Mutating a nanobody against a PadR family regulator

The target is a PadR family transcriptional regulator from Spiroplasma, possibly a single domain of it: MDVQLKKGVIELVILKMLNKQDMYGYEINNQINTRLEINKSTVYAILQKLIINNYCEIFIGELSDGPIRKYYRLTEKGKAYLENLEGEWKKFMHKVQDLLKCDY

The starting binder is a nanobody of 121 residues: QVQLVESGGGLVQPGGSLRLSCAASGIKSGLNVMGWYRQAPGKQRELVARSGVNGNTYYADSVKGRFTISRDNDKSTVYLQMNSLKPEDTAVYYCNIIDILEIDDSDAISWGQGTQVTVSS

Predicted complex (target, then binder):
């Protein structure tokens, strides 16, 4: 599947994942890469966009003797954006289903 | 290479005030998160306050209403105004910066050396 076709859906998926729980970047990347074959740079570019738009924030997770890692948390603005984006996605899919039922 | 220098710590009586400063040098871009952490003896380091890319702020519940984070982007400096200090605020305070454009966590995250704050009668 073409990467450009996937990007709009990947943003929605990342937002849904973060709405469920705060996550480290590597966890987000691992789940998306294994299922959708999206590379690391694309996942992190979406995360950076979400931060710049104030839909998401970075915090630092602390491991006892391991490396310090960035983790991501949805803001209240990000939760509202997700609700709107998911609503628009559902409307679009409904319209697509209607068109697919038509024989032309 | 990003370097962070904290100042403004010291000994203060309960109810007193201190203002911490953290000057950053070597910053490559203006897209960063700056914040303050603290670590008391025998405890884990905890987030106190942070200032995000768009000026949004976060405060730990234990300091809300007493502490204020602010930034001077022209001087690459972040401040922590600490009012109504309590003995429980005694800790080493660390400045921190995250470059959001860096993917590698070890390259993105930098810490200061810390400044001691002691609140005692």
């Amino acid at each position: 599947m073409d990467v450009q076709l996937k990007k709009g859906v990947i943003e929605l998926v990342i937002l849904k994942m973060l709405n469920k729980q705060d996550m480290y970047g590597y966890e987000i990347n691992n789940q998306i890469n294994t299922r959708l074959e999206i590379n690391k740079s694309t996942v992190y570019a979406i995360l950076q966009k979400l931060i710049i738009n104030n839909y998401c924030e970075i915090f630092i997770g602390e491991l006892s003797d391991g490396p310090i890692r960035k983790y991501y948390r949805l803001t209240e603005k990000g939760k509202a954006y997700l609700e709107n984006l998911e609503g628009e996605w559902k409307k679009f899919m409904h319209k697509v289903q209607d068109l697919l039922k038509c024989d032309y | 290479q990003v370097q962070l220098v904290e100042s403004g710590g010291g000994l203060v009586q309960p109810g007193g005030s201190l203002r911490l400063s953290c000057a950053a040098s070597g910053i490559k871009s203006g897209l960063n998160v700056m914040g303050w952490y603290r670590q008391a003896p025998g405890k884990q380091r905890e987030l106190v306050a942070r200032s995000g890319v768009n000026g949004n702020t976060y405060y730990a519940d234990s300091v809300k209403g007493r502490f204020t984070i602010s930034r001077d982007n022209d001087k690459s400096t972040v401040y922590l105004q600490m009012n109504s200090l309590k003995p429980e605020d005694t800790a080493v305070y660390y400045c921190n910066i995250i470059d959001i454009l860096e993917i590698d966590d070890s390259d993105a995250i930098s810490w200061g050396q810390g400044t001691q704050v002691t609140v005692s009668s």

The site spans a helical stretch of the target, carrying Lys40, Tyr44, Gln48, Ile51 and Ile52, and a neighboring strand and loop surface, with Ile58, Phe59, Ile60, Ile68, Arg69 and Lys70. The binder's CDR3 covers most of it, helped by CDR2 and the framework. Numbering is sequential along each chain, with no antibody scheme. Every structure and binding effect here is a computed estimate that experiments would have to confirm. Each step mutates the parent, the best design so far.

We begin with I109L in CDR3, where the isoleucine packs against target Ile60, Ile68, Arg69 and Lys70. The variant underperforms in silico. It yields no reliable pose, but since leucine is just as hydrophobic, the position of the side chain's branch probably matters.

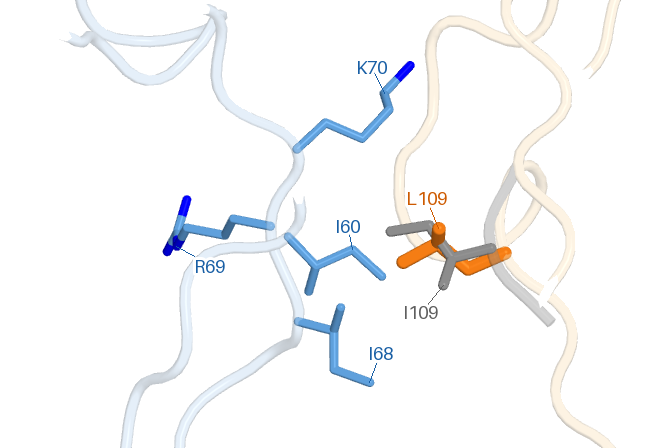
I109L beside target Ile60, Ile68, Arg69 and Lys70, with the old side chain gray, the new one orange and target residues blue. In every panel, a dashed line is a polar contact in that particular model; the discussion ignores those that don't recur across predictions.

Next come L31I, N54Y, N96S and E102D. Binder Leu31 and Asn96 graze target Ile52 and Ile60, respectively. Binder Asn54 hydrogen bonds to the backbone of target Ile52, and the Glu102 backbone bonds to target Lys70. This design comes out far behind in the prediction. With its placement uncertain, no single mutation can be blamed.

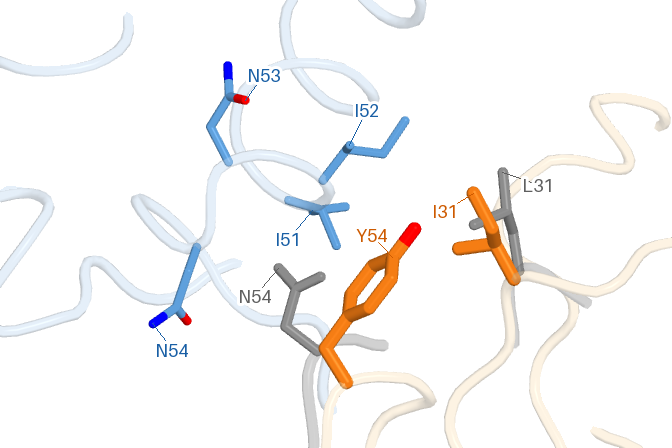
N54Y and L31I, laid onto the parent's pose, near target Ile51, Ile52, Asn53 and Asn54.

Now we combine Y58T, I103P, D105E and I109L. Binder Tyr58 has no steady contact, while Ile103 rests on target Lys40 and Tyr44 and bonds through its backbone to Lys70. Asp105 forms a salt bridge with that lysine, and Ile109 lies against it. The result is expected to be a weaker binder, and its pose is unresolved. Proline restricts the backbone, though I109L alone might account for the loss.

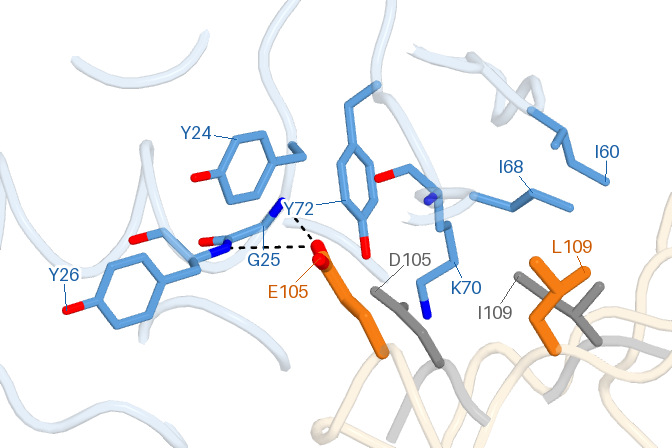
D105E and I109L with target residues including Tyr24, Ile60, Ile68 and Lys70.

The following step pairs I98M with I103R. Binder Ile98 sits on target Ile58, Ile60 and Lys70, and Ile103 on Lys40 and Tyr44. The pair underperforms in silico, again without a dependable pose. An arginine near the target's lysines could be repelled, but that is conjecture.

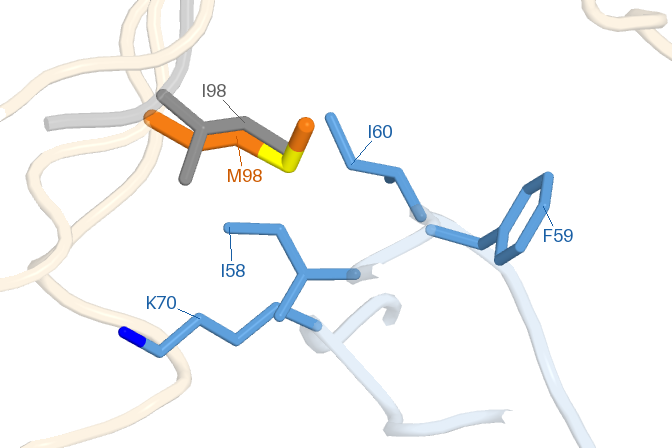
I98M among target Ile58, Phe59, Ile60 and Lys70.

L101S changes a CDR3 residue whose backbone hydrogen bonds to target Gln48. It comes out ahead in the prediction and becomes the parent. The serine only brushes Gln48, while binder Ile100 now packs against that glutamine. Perhaps the loop settles slightly differently.

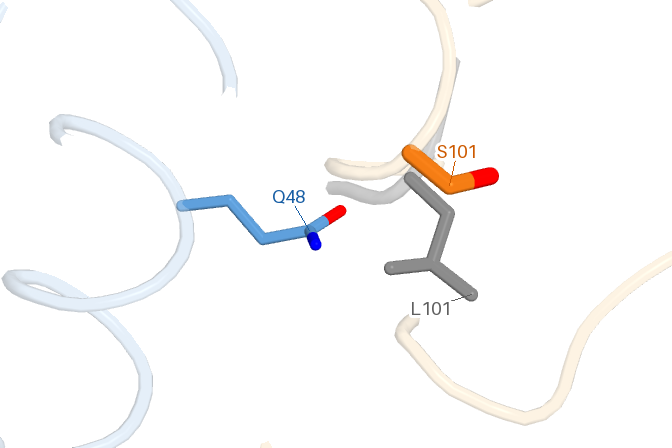
L101S next to target Gln48.

N54D and S101D then put acids in place of the asparagine bonded to target Ile52 and the serine brushing Gln48. We get what is expected to be a weaker binder. Asp101 bonds to Gln48, but Asp54 merely rests on the target's Asn54, and binder Ile103 loses its bond to Lys70. Aspartate cannot donate a hydrogen bond to a backbone carbonyl, which may be part of the cost.

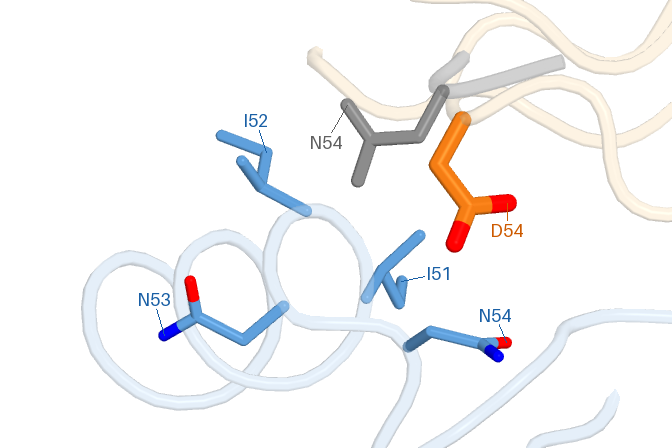
N54D near target Ile51, Ile52, Asn53 and Asn54.

N54H alters that same CDR2 asparagine, with its bond to the target's Ile52 backbone. In the prediction it falls behind. Histidine keeps the bond and adds packing on Ile52, so the contacts do not explain the loss.

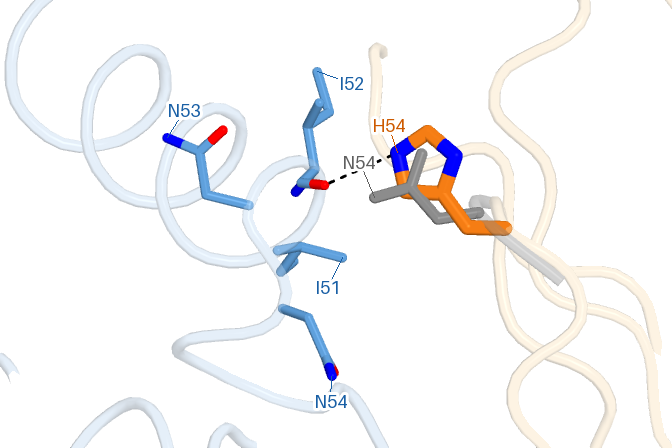
N54H beside target Ile51, Ile52, Asn53 and Asn54.

Consider I98L with A108G, at two CDR3 residues that touch target Lys70, with Ile98 also covering Ile58 and Ile60. The variant is about level in silico, and the parent stays. Leu98 lies across target Ile58, Phe59 and Ile60, and Gly108 loses contact. Binder Asp99 and Asp104 gain backbone bonds to Lys70 as Ile103 loses its own, plausibly an even trade.

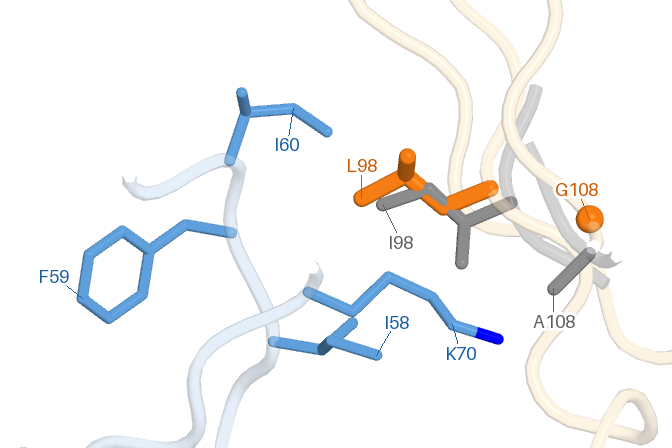
I98L and A108G with target Ile58, Phe59, Ile60 and Lys70.

Y58R and D105T replace a CDR2 tyrosine that skims target Glu57 and the aspartate lying against Arg69 and Lys70. Together they underperform in silico. Arg58 makes a salt bridge with Glu57 but also approaches the like charge of target Arg73. Thr105 has no steady contact, and binder Ile103 and Ala108 lose their hold on Lys70. That loosening may outweigh the new bridge.

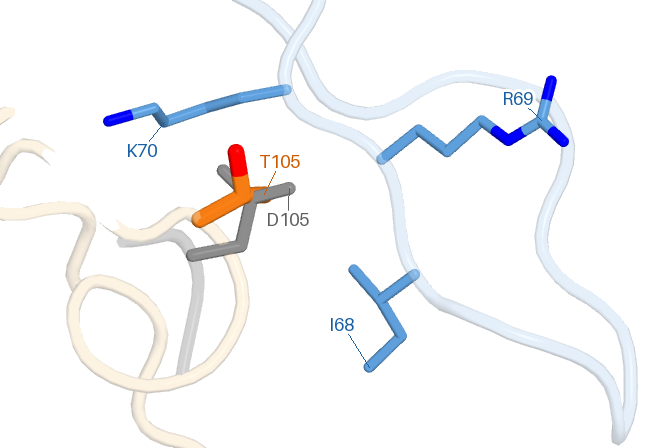
D105T near target Ile68, Arg69 and Lys70.

We turn to E102V and S106A in CDR3. Glu102 bonds to target Lys70 through its backbone, and Ser106 has no lasting contact. This version is expected to be a stronger binder, and both mutations enter the parent. Val102 retains the bond, so an acid is evidently not required there, and Ala106 stays clear of the target. The contacts leave the gain unexplained.

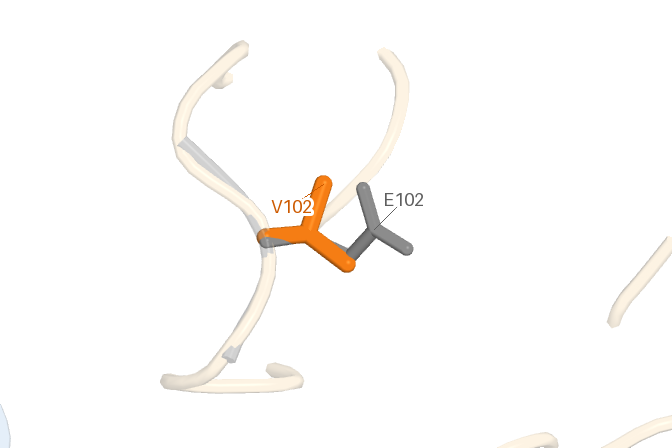
E102V, with no target residue close enough to be drawn.

L31P, N56T, D105V and I109L arrive together. Binder Leu31 packs on target Ile52, Asn56 bonds to target Asn54, Asp105 bonds to the Lys70 backbone, and Ile109 touches Ile60 and Lys70. The design underperforms badly in silico. No trustworthy pose emerges, possibly because several supports change at once.

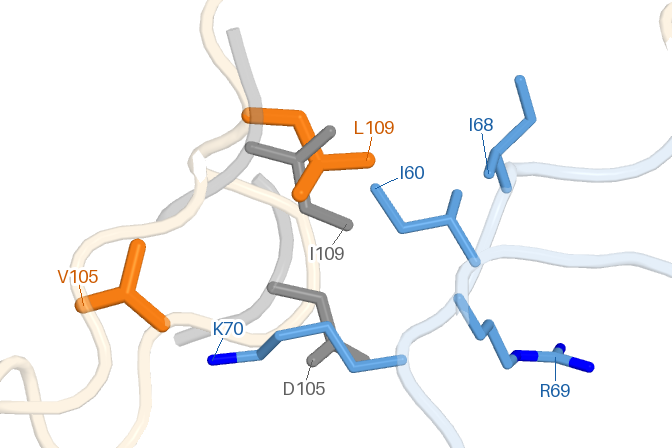
I109L and D105V with target Ile60, Ile68, Arg69 and Lys70.

Now N54H is paired with D107E, changing the asparagine bonded to target Ile52 and a CDR3 aspartate without steady contact. The prediction puts the pair behind. His54 again bonds to and packs on Ile52, and Glu107 stays off the target, leaving no visible cause.

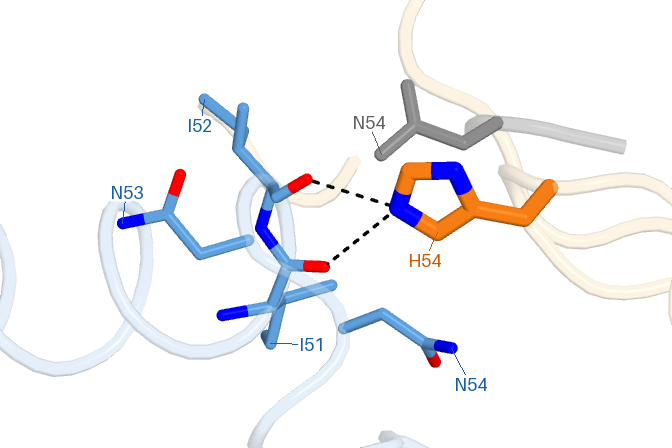
N54H alongside target Ile51, Ile52, Asn53 and Asn54.

The next step makes L31M, V53I, I100M and I103D. Binder Leu31 touches target Ile52, Val53 grazes Ile51, Ile100 covers Gln48, Ile51 and Ile58, and Ile103 spans Lys40, Tyr44 and Lys70. The variant is expected to be a much weaker binder. Met31, Ile53 and Met100 preserve their contacts, but Asp103 keeps only Tyr44, and binder Leu47 and Arg50 leave target Phe59. Losing the isoleucine's reach is a plausible contributor.

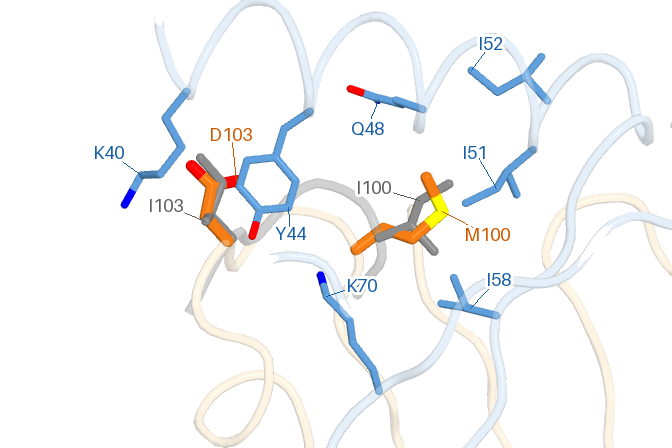
I100M and I103D with target residues including Lys40, Tyr44, Gln48, Ile51 and Lys70.

Then we try G30N, N54H, Y58H and S101L, which restores the original leucine. Binder Gly30 and Tyr58 have no steady contact, Asn54 bonds to target Ile52, and Ser101 brushes Gln48. This combination outperforms the parent in silico and replaces it. His54 now bonds to the backbones of both target Ile51 and Ile52, Val53 packs on Ile51, and Leu101 regains the backbone bond to Gln48. Asn30 and His58 remain off the target. A closer fit along the helix may help, but N54H lost on its own, so the credit belongs to the combination.

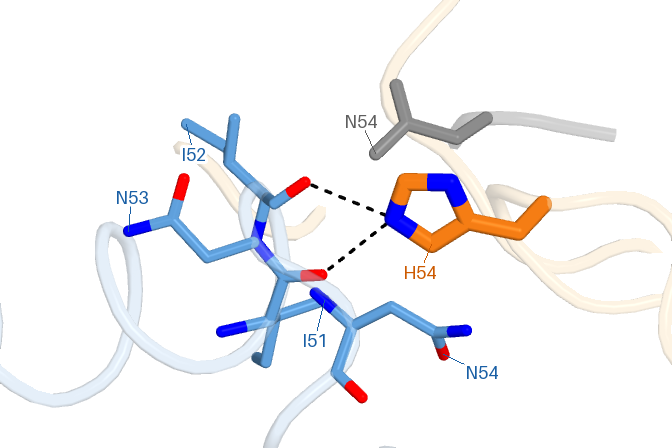
N54H with target Ile51, Ile52, Asn53 and Asn54.

N96G removes a side chain at the base of CDR3 that hardly reaches target Ile60. The design comes out far behind in the prediction. Gly96 has no contact, and further along, binder Ile103 loses target Lys40 and Lys70, while Asp105 trades Arg69 for Tyr44. The asparagine probably helps to shape the loop.

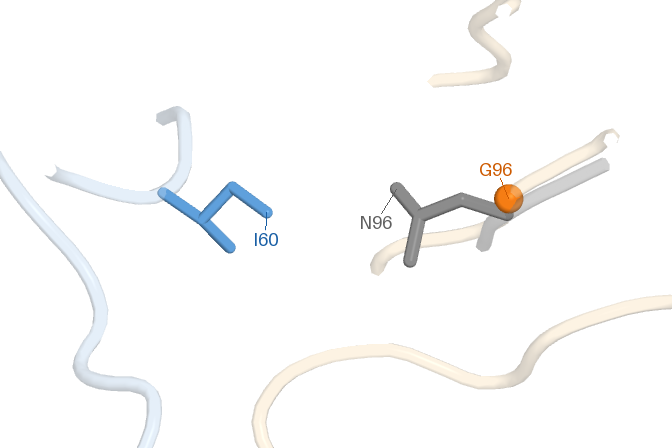
N96G near target Ile60.

N56L and I103S change a CDR2 residue that skims target Asn54 and Glu57, and the isoleucine on Lys40 and Tyr44. A weaker binder is expected. Leu56 makes no steady contact, and Ser103 keeps Tyr44 and the Lys70 bond but loses Lys40. Serine may be too small to cover this surface.

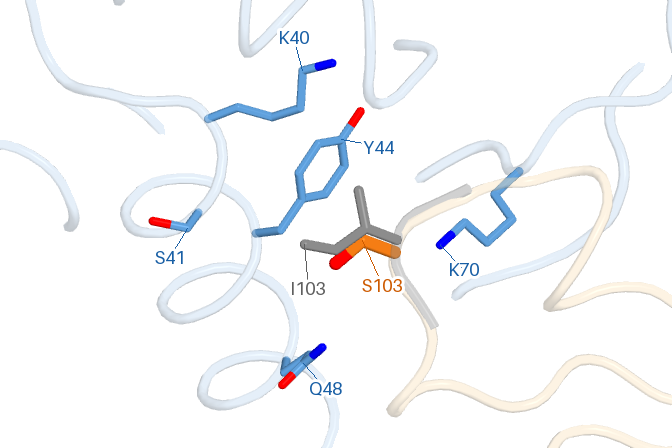
I103S with target Lys40, Ser41, Tyr44, Gln48 and Lys70.

I98F and A108Y bring in aromatic rings, where Ile98 covers target Ile58, Phe59, Ile60 and Lys70, and Ala108 touches Lys70. In silico the variant underperforms by a wide margin. Neither new residue packs on Lys70, Val102 loses its bond to it, and the framework leaves target Leu63. The added bulk likely displaces the binder.

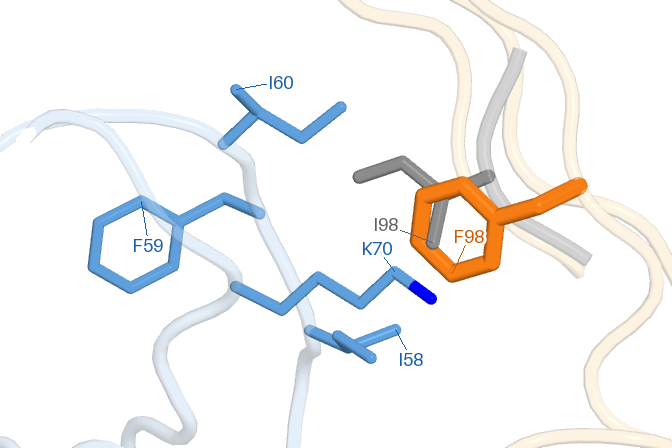
I98F among target Ile58, Phe59, Ile60 and Lys70.

With V33I and I103M, we alter a CDR1 valine that grazes target Ile58, and the isoleucine spanning Lys40, Tyr44 and Lys70. The prediction places this design far behind. Ile33 packs on Ile58 and Met103 keeps Lys40 and Tyr44, but the backbone bond from position 103 to Lys70 disappears. Flexible methionine may hold the loop less well, though V33I could share the blame.

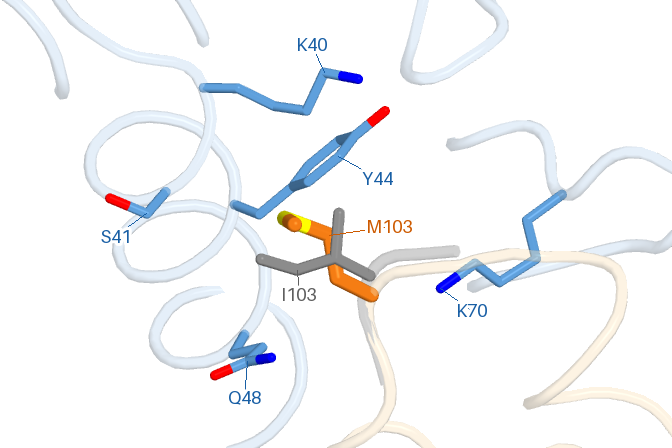
I103M with target Lys40, Ser41, Tyr44, Gln48 and Lys70.

I103W and D105F replace that isoleucine and the aspartate that lies on target Arg69 and bonds to the Lys70 backbone. The outcome is expected to be a far weaker binder. Trp103 retains only Tyr44, Phe105 moves over to target Lys40, Ser41 and Tyr44, and Val102 loses its Lys70 bond. The loop appears to rearrange, and a new salt bridge from binder Asp104 to Lys70 does not compensate.

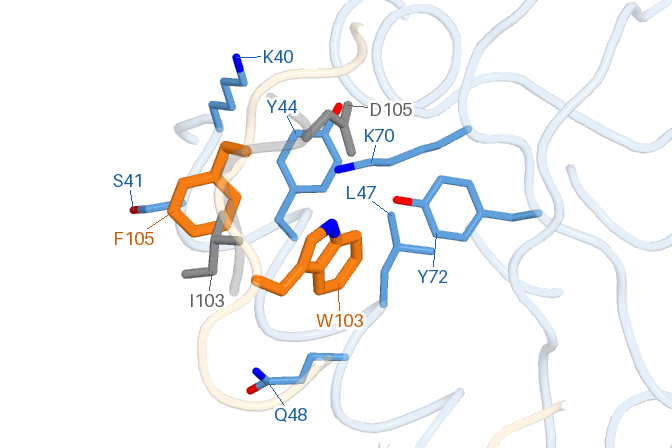
I103W and D105F, with the old binder laid onto the new pose, near target residues including Lys40, Ser41, Tyr44 and Lys70.

The best design overall carries G30N, N54H, Y58H, E102V and S106A, with position 101 back at leucine. It comes out far ahead of the start in the prediction, with a moderately confident interface: QVQLVESGGGLVQPGGSLRLSCAASGIKSNLNVMGWYRQAPGKQRELVARSGVHGNTHYADSVKGRFTISRDNDKSTVYLQMNSLKPEDTAVYYCNIIDILVIDDADAISWGQGTQVTVSS

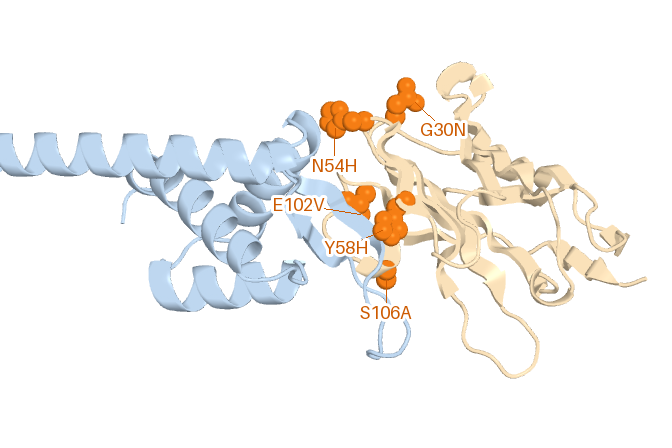
The final complex, with the target pale blue, the binder pale orange and side chains that differ from the start as orange spheres.

So what does this target want? The predictions favor a CDR3 that wraps target Lys70, with backbone hydrogen bonds from binder positions 102 and 103, and Asp105 and a small Ala108 alongside. They favor branched aliphatic side chains at binder positions 98, 100 and 109 over the target's isoleucines, flanked by framework Tyr37 and Trp111. Isoleucine is preferred at 109, and Asn96 is worth keeping despite its slight contact. Every variant that replaced Ile103 or Asp105 fell behind, although always with other mutations present.

Along the target's helix, the predictions favor backbone bonds to Gln48 and a hydrogen bond donor at binder position 54, with histidine favored only in the combination found here. They argue against bulky aromatics in CDR3, and against trading the hold on Lys70 for a new salt bridge.